The target is the rod shape-determining protein RodA from Woeseia oceani.

Target sequence: MTALGACGNNDKGQTQEAAPAASSTAPTALPRSTAPQAARLYFIEPTDGATVTSPVRIEFGLDGMDVVPAGTEAPMSGHHHVIIDAELPAFDQPIPADEHHVHFGDGRTVTDLPLAPGEHTLQLLLGDHLHIPHQPPVSSEVITITVE

Starting minibinder sequence: NIIFAFNRLYNRYSRRVSAREQAELYMMMDEGEREFRRELRRRGLTPEEAEEDEEEFVEFMEEFLRRARRR

A model of the two together, with the target as the first chain:
Amino acid sequence: MTALGACGNNDKGQTQEAAPAASSTAPTALPRSTAPQAARLYFIEPTDGATVTSPVRIEFGLDGMDVVPAGTEAPMSGHHHVIIDAELPAFDQPIPADEHHVHFGDGRTVTDLPLAPGEHTLQLLLGDHLHIPHQPPVSSEVITITVE
Amino acid sequence: NIIFAFNRLYNRYSRRVSAREQAELYMMMDEGEREFRRELRRRGLTPEEAEEDEEEFVEFMEEFLRRARRR
């Protein structure tokens, strides 16, 4: 018979951390562009396990987002980076550019990539207008190819 | 191939700089590459021929960056 109105108090206001911008220290992270959870990035070519010659033809597949040139800021968009013989980079900084990380800032969706003979792993990663991975990151599975 | 020449230059100039400065360098170098390809098209080269001239790309890009960084 007792009433128990102990519900719906301010107790749900947790983490309203009053998020004041106490970020005085020079933050090195840049804002990350949002990607839809349903975005899908994949190789159209080559297929996993393929034996190919150099330069390797890569055709990029992307669902749920648009490919645009680097430097173009648009919602749900990016451009292709290829990761060669390496794991995914940090997601809070520009994607590296080196022997393991190449990008196609003109917005191409097909390219010919010179690779040395031998076995390589390849993985795709989308970069935003600043070459920073999206949140969540939009990446492909890793494939393995043999270059003759 | 200029894909890897781009990367070598980027890697050289991006050392010891902030993430924002890295993003800015990336964008400048993308613009420089577009200008390089435009110049080669004006000279009658195909995109495929343009991809293979690393030495000319490096010279062009270093001059482009030098001009862009003058403040």
């Amino acid at each position: 018979m007792t009433a128990l109105g102990a519900c719906g108090n301010n107790d749900k206001g947790q983490t309203q951390e009053a998020a004041p911008a106490a970020s005085s220290t020079a933050p090195t992270a840049l804002p990350r562009s949002t990607a839809p959870q349903a975005a899908r990035l994949y190789f159209i070519e080559p297929t996993d396990g393929a034996t190919v010659t150099s330069p390797v033809r890569i055709e990029f597949g992307l669902d749920g987002m648009d490919v645009v040139p680097a430097g173009t800021e648009a919602p749900m968009s990016g451009h292709h980076h290829v990761i060669i013989d390496a794991e995914l980079p940090a997601f809070d900084q520009p994607i590296p550019a080196d022997e393991h990380h190449v990008h196609f800032g003109d917005g191409r969706t097909v390219t010919d990539l010179p690779l040395a003979p031998g076995e390589h792993t390849l993985q795709l990663l989308l970069g935003d207008h600043l070459h920073i991975p999206h949140q969540p990151p939009v990446s492909s599975e890793v494939i393995t190819i043999t270059v003759e | 191939n200029i894909i890897f020449a781009f990367n070598r230059l980027y890697n050289r100039y991006s050392r010891r700089v902030s993430a924002r400065e890295q993003a800015e360098l990336y964008m400048m170098m993308d613009e420089g590459e577009r200008e390089f390809r435009r110049e080669l098209r004006r000279r009658g080269l195909t995109p495929e021929e343009a991809e293979e001239d690393e030495e000319e790309f490096v010279e062009f890009m270093e001059e482009f960056l030098r001009r862009a960084r003058r403040r």

All structures and effects on binding described here are computed from a model of the interface, and none is measured.

The first mutant, A19→N + Y26→N, has a strongly unfavorable predicted effect on binding. In the starting template, binder Y26 lies against target P94, I95, A97, H103 and H131 and hydrogen-bonds to the backbone of I95 and P96, while binder A19, also on helix 2, touches target L30. The mutant cannot be placed reliably on the target. Losing the well-surrounded aromatic ring is the likelier cause, although the two mutations are not separated.

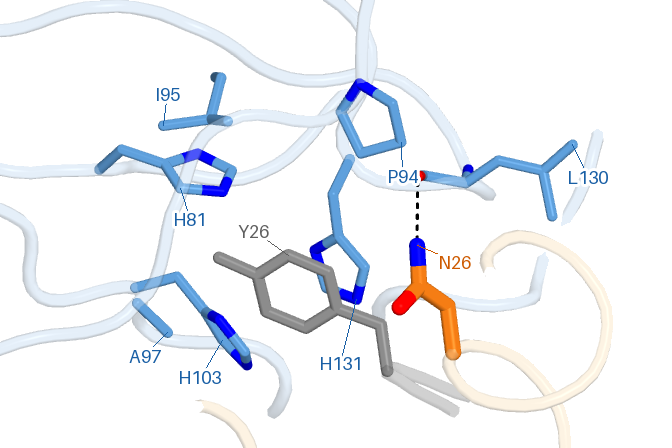
Y26→N is shown with the old side chain in gray, the new one in orange, and target residues, including P94, I95 and H103, in blue. Here and below, any dashes link polar atoms that lie close in one sampled model; some don't hold up in repeat predictions, and the text doesn't count them.

For N7→W + D30→E, the predicted affinity declines sharply. In the template, binder N7 on helix 1 hydrogen-bonds to the backbone of target D98 and H101, and binder D30 on helix 2 to target H103 and H131. No dependable binding mode emerges for the mutant. Tryptophan may be too bulky, and the longer glutamate may overshoot the histidines.

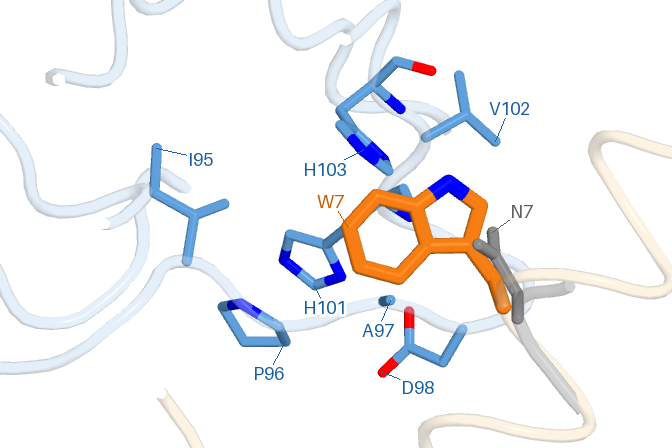
N7→W is superimposed on the template's pose, near target A97, D98 and H101.

I3→V + F6→R is predicted to underperform the template by a wide margin. On binder helix 1, valine keeps isoleucine's contact with target V102 but no longer reaches L113. Arginine stays against target H103 and hydrogen-bonds to its backbone, and binder Y26 gains a bond to the backbone of target A97. These polar gains apparently fail to repay the loss of hydrophobic surface, though neither mutation can be blamed individually.

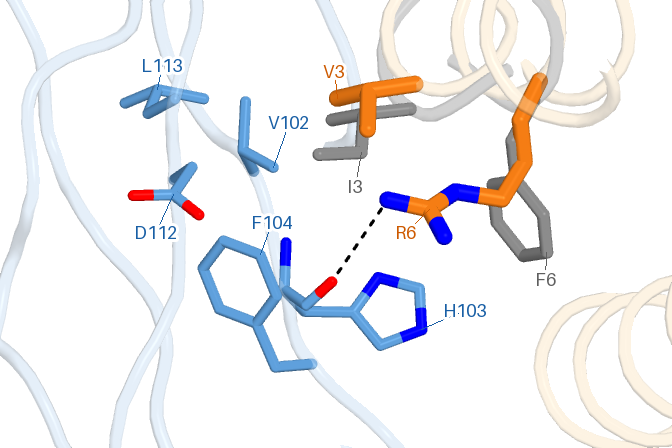
I3→V + F6→R is shown with target V102, H103 and L113.

What N11→D + Q22→K does is boost predicted binding. On helix 2, binder Q22 only grazes target P94, whereas lysine rests against it and hydrogen-bonds to target Q93. Binder position 11 remains marginal, and the salt bridge from binder E51 to target R108 disappears. Lysine, with a nonpolar stem for the proline and an amine for the glutamine, is the plausible but unisolated contributor. Both mutations enter the template.

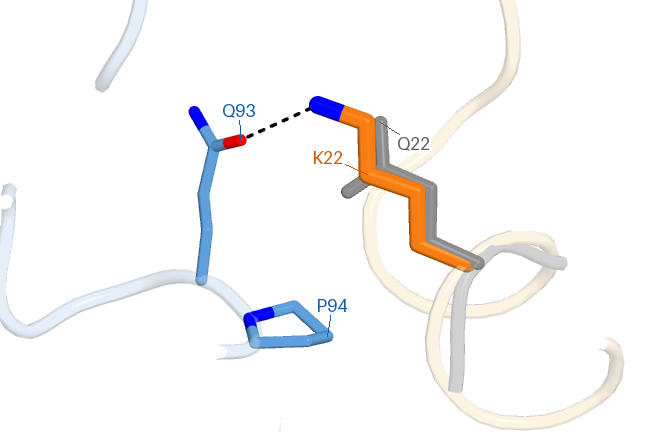
Q22→K is shown beside target Q93 and P94.

In Y10→L + A19→F, the modelled interaction is greatly weakened. Binder L10 retains the tyrosine's contact with target A97 and adds H103, while binder F19 touches target Q93, as alanine does in the template. Elsewhere, binder I3 leaves target V102, binder F6 leaves target H103, and binder N7 loses its bond to the backbone of target D98. One or both mutations may therefore unseat helix 1.

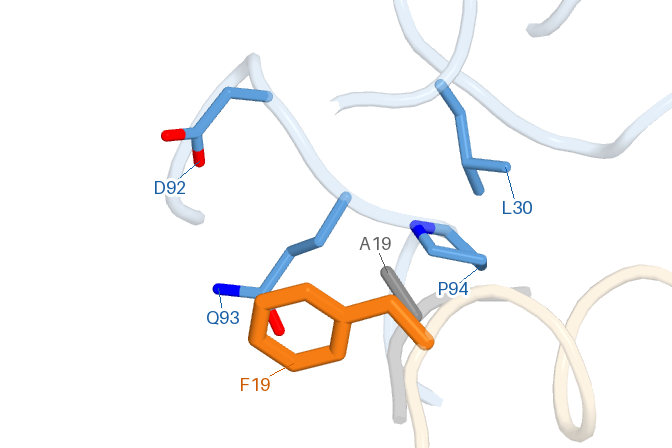
A19→F is shown with target L30, Q93 and P94.

The computed effect of F4→M on binding is unfavorable. Binder F4 sits against target V102 and P114, but methionine merely brushes P114, and binder I3 also loses V102. Binder D11 approaches the similarly charged target D98, while binder E51 regains its salt bridge. A flexible thioether probably covers this hydrophobic patch less well than a broad ring.

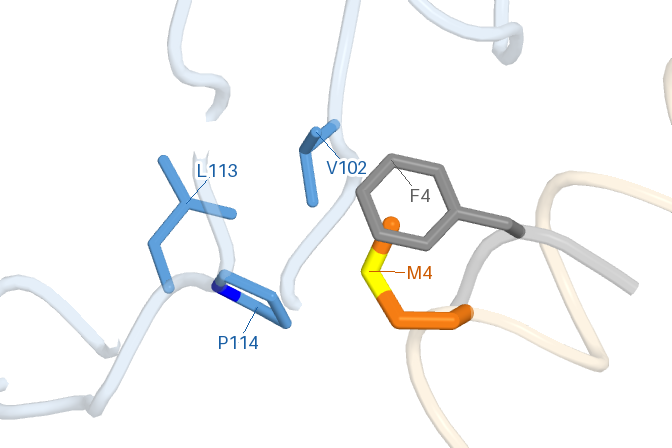
F4→M is shown with target V102, L113 and P114.

For N7→Y, the expected affinity falls steeply. Tyrosine keeps contact with target A97 and D98 and extends to E99 and V102, but asparagine's hydrogen bonds vanish and binder I3 comes away from target V102. The binder's E51 salt bridge returns without rescuing the mutant. The ring's wider reach may reflect crowding more than fit.

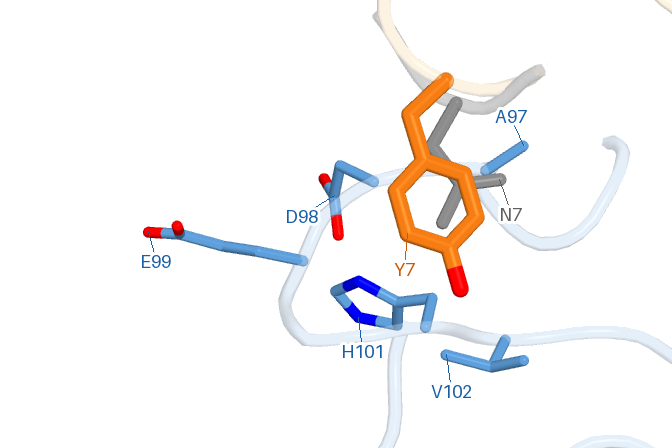
N7→Y is shown with target A97, D98, E99 and V102.

I3→L roughly matches the template in predicted binding and is not adopted. Both isomers contact target V102 and F104, suggesting that this hydrophobic surface is indifferent to where a side chain of this size branches.

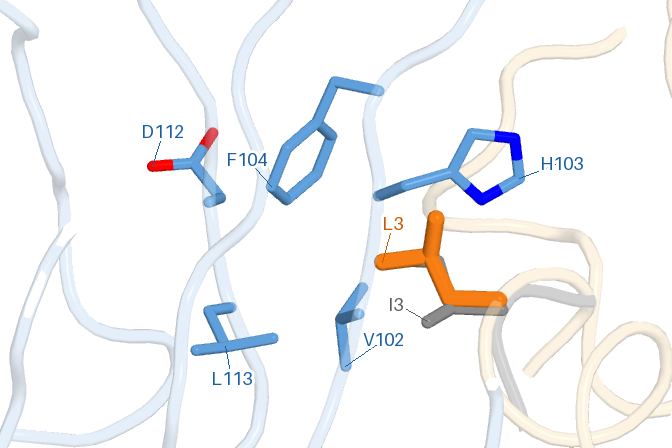
I3→L is shown with target V102 and F104.

N7→F markedly reduces predicted binding. Like tyrosine, phenylalanine touches target A97, D98, E99 and V102 and forfeits the bonds to the target backbone. Binder Y26 also shifts its packing from target I95 to P96. The similar outcome without a hydroxyl points to the ring itself as the difficulty.

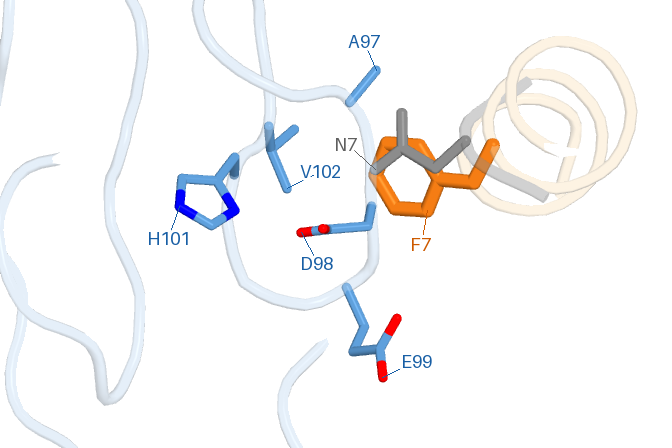
N7→F is shown near target A97, D98, E99 and V102.

In N7→G, the modelled interaction is strengthened, and this mutant becomes the template. Glycine also gives up asparagine's hydrogen bonds and scarcely meets target A97 and D98, yet binder F4 now reaches target I84 and E99. The gain comes despite binder D11 nearing the negative charge of target D98. Removing the side chain plausibly lets helix 1 settle closer, which suggests that the aromatic mutants suffer more from bulk than from lost hydrogen bonds.

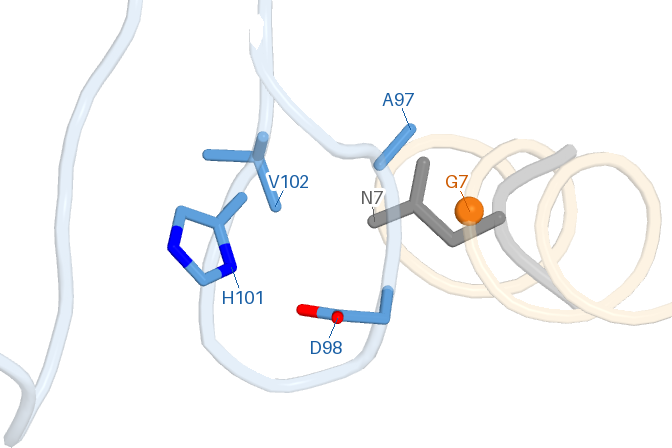
N7→G is shown with target A97, D98 and H101.

D30→R has a severely unfavorable computed effect on binding. The binder's aspartate hydrogen-bonds to target H103 and H131, and with arginine the complex has no trustworthy geometry. A long, positive side chain presumably cannot replace a compact hydrogen-bond acceptor here, a reading also compatible with the earlier glutamate-containing mutant.

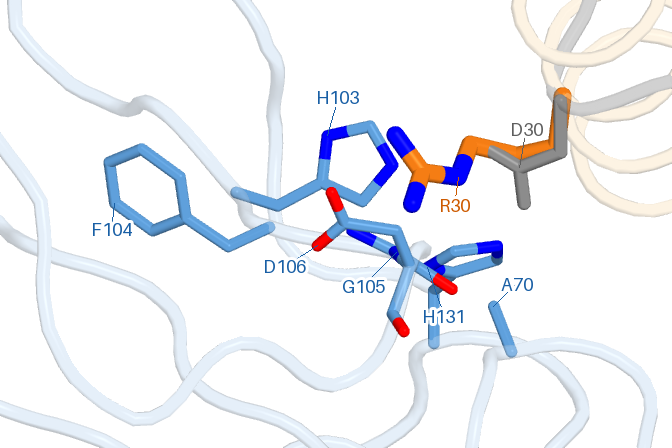
D30→R is superimposed on the template's pose, near target H103 and H131.

For M27→E + E39→A, the predicted affinity holds about steady, and the template is kept. Binder M27 has only a glancing contact with target L130, which glutamate loses, and binder position 39 has no persistent partner in either form. Neither helix 2 site appears to contribute much.

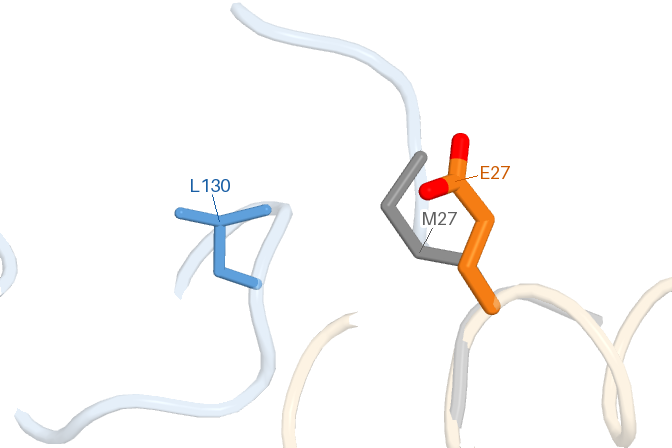
M27→E is shown near target L130.

R37→K performs about as well as the template in predicted binding and is not retained. Both side chains put a positive charge on binder helix 2 near target R108, so any repulsion probably persists. Binder Y26 stops packing against target I95 at no evident cost.

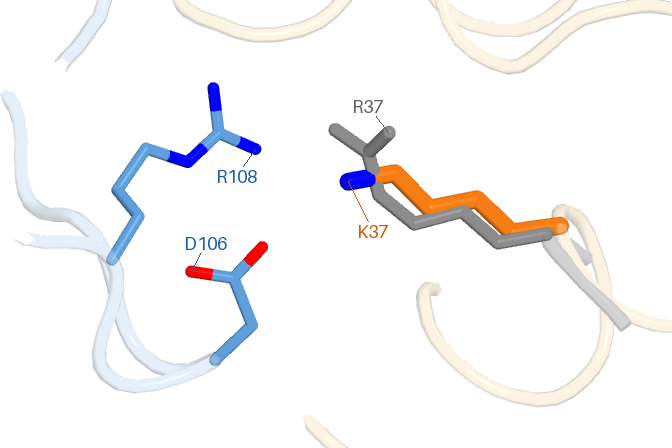
R37→K is shown with target D106 and R108.

What F4→L + Y26→W does is cut predicted binding substantially. Binder F4 contacts target I84, E99, V102, L113 and P114, of which leucine keeps only P114. Binder W26 gains target H81 but loses the packing against I95 and the bond to the P96 backbone. The loss at position 4 echoes the methionine mutant, although either mutation could be responsible.

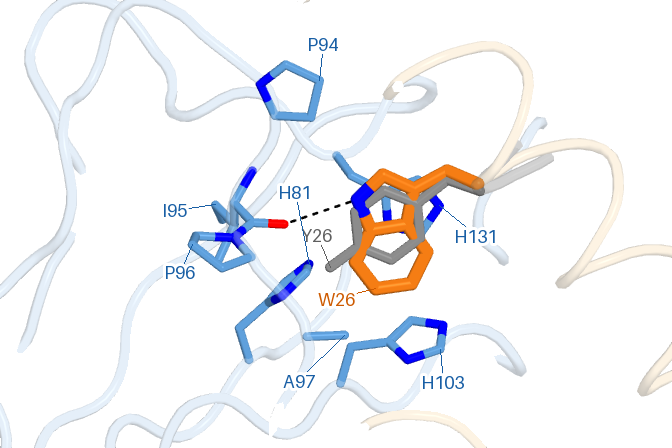
Y26→W is shown with target H81, I95, P96 and H103.

In I3→F + V17→L, the computed interaction is strengthened, and both mutations pass into the template. Binder F3 touches target V102 and F104, just as isoleucine does, while binder loop position 17 makes no lasting target contact before or after. The ring may cover the hydrophobic surface more fully, but the unchanged partners do not explain the gain.

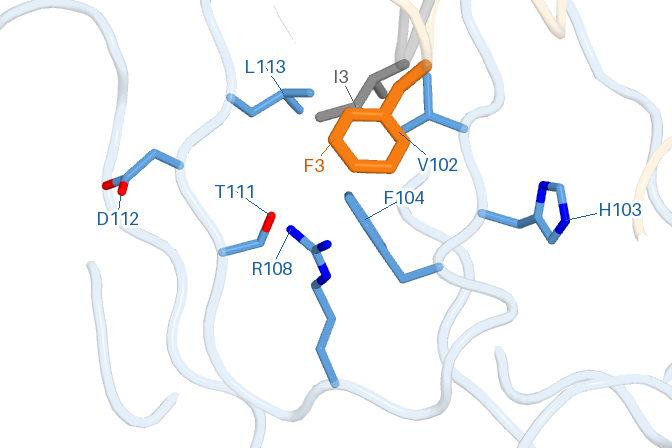
I3→F is shown with target V102, F104 and L113.

The predicted effect of L65→I on binding is essentially null, and the template stands. Neither side chain at this site on binder helix 4 engages the target, which is consistent with a neutral exchange.

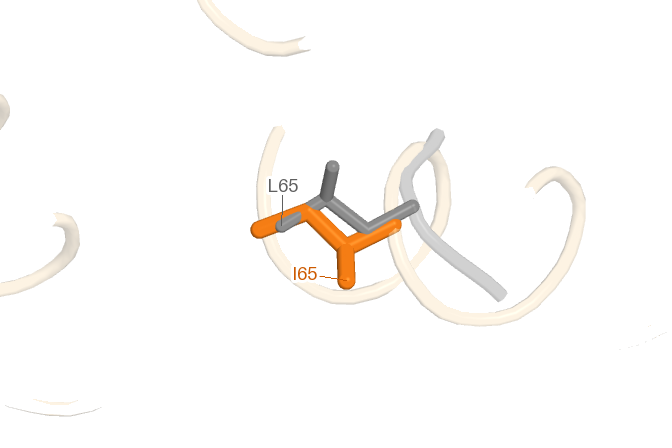
L65→I is shown with no target residue close enough to draw.

The best design thus carries I3→F + N7→G + N11→D + V17→L + Q22→K. Its interface is modelled with confidence, and it is predicted to bind far better than the starting design.

Final sequence: NIFFAFGRLYDRYSRRLSAREKAELYMMMDEGEREFRRELRRRGLTPEEAEEDEEEFVEFMEEFLRRARRR

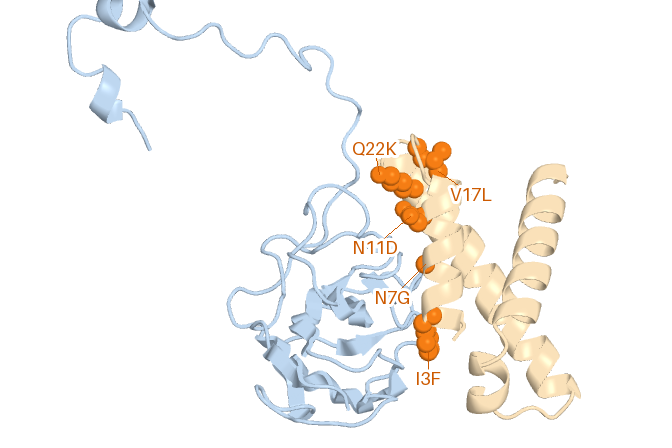
The final complex is shown with the target in pale blue, the binder in pale orange, and side chains that differ from the start as orange spheres.

Against this target, the predictions favor an aromatic face on binder helix 1. Position 4 prefers phenylalanine for the patch around target V102, L113 and P114. Position 3 accepts isoleucine or leucine against target V102 and F104, with phenylalanine in the best design. Binder F6 and Y10 are best kept near target H103 and A97, although each is changed only in a double mutant, and position 7 does best as glycine.

On helix 2, the predictions favor binder Y26 against the target loop from P94 to A97, the short acidic D30 at target H103 and H131, and probably K22 beside target Q93 and P94. They disfavor aromatic bulk at binder position 7, arginine at position 30 and loss of the ring at position 4, while the mutations tried at positions 27, 37, 39 and 65 make little difference.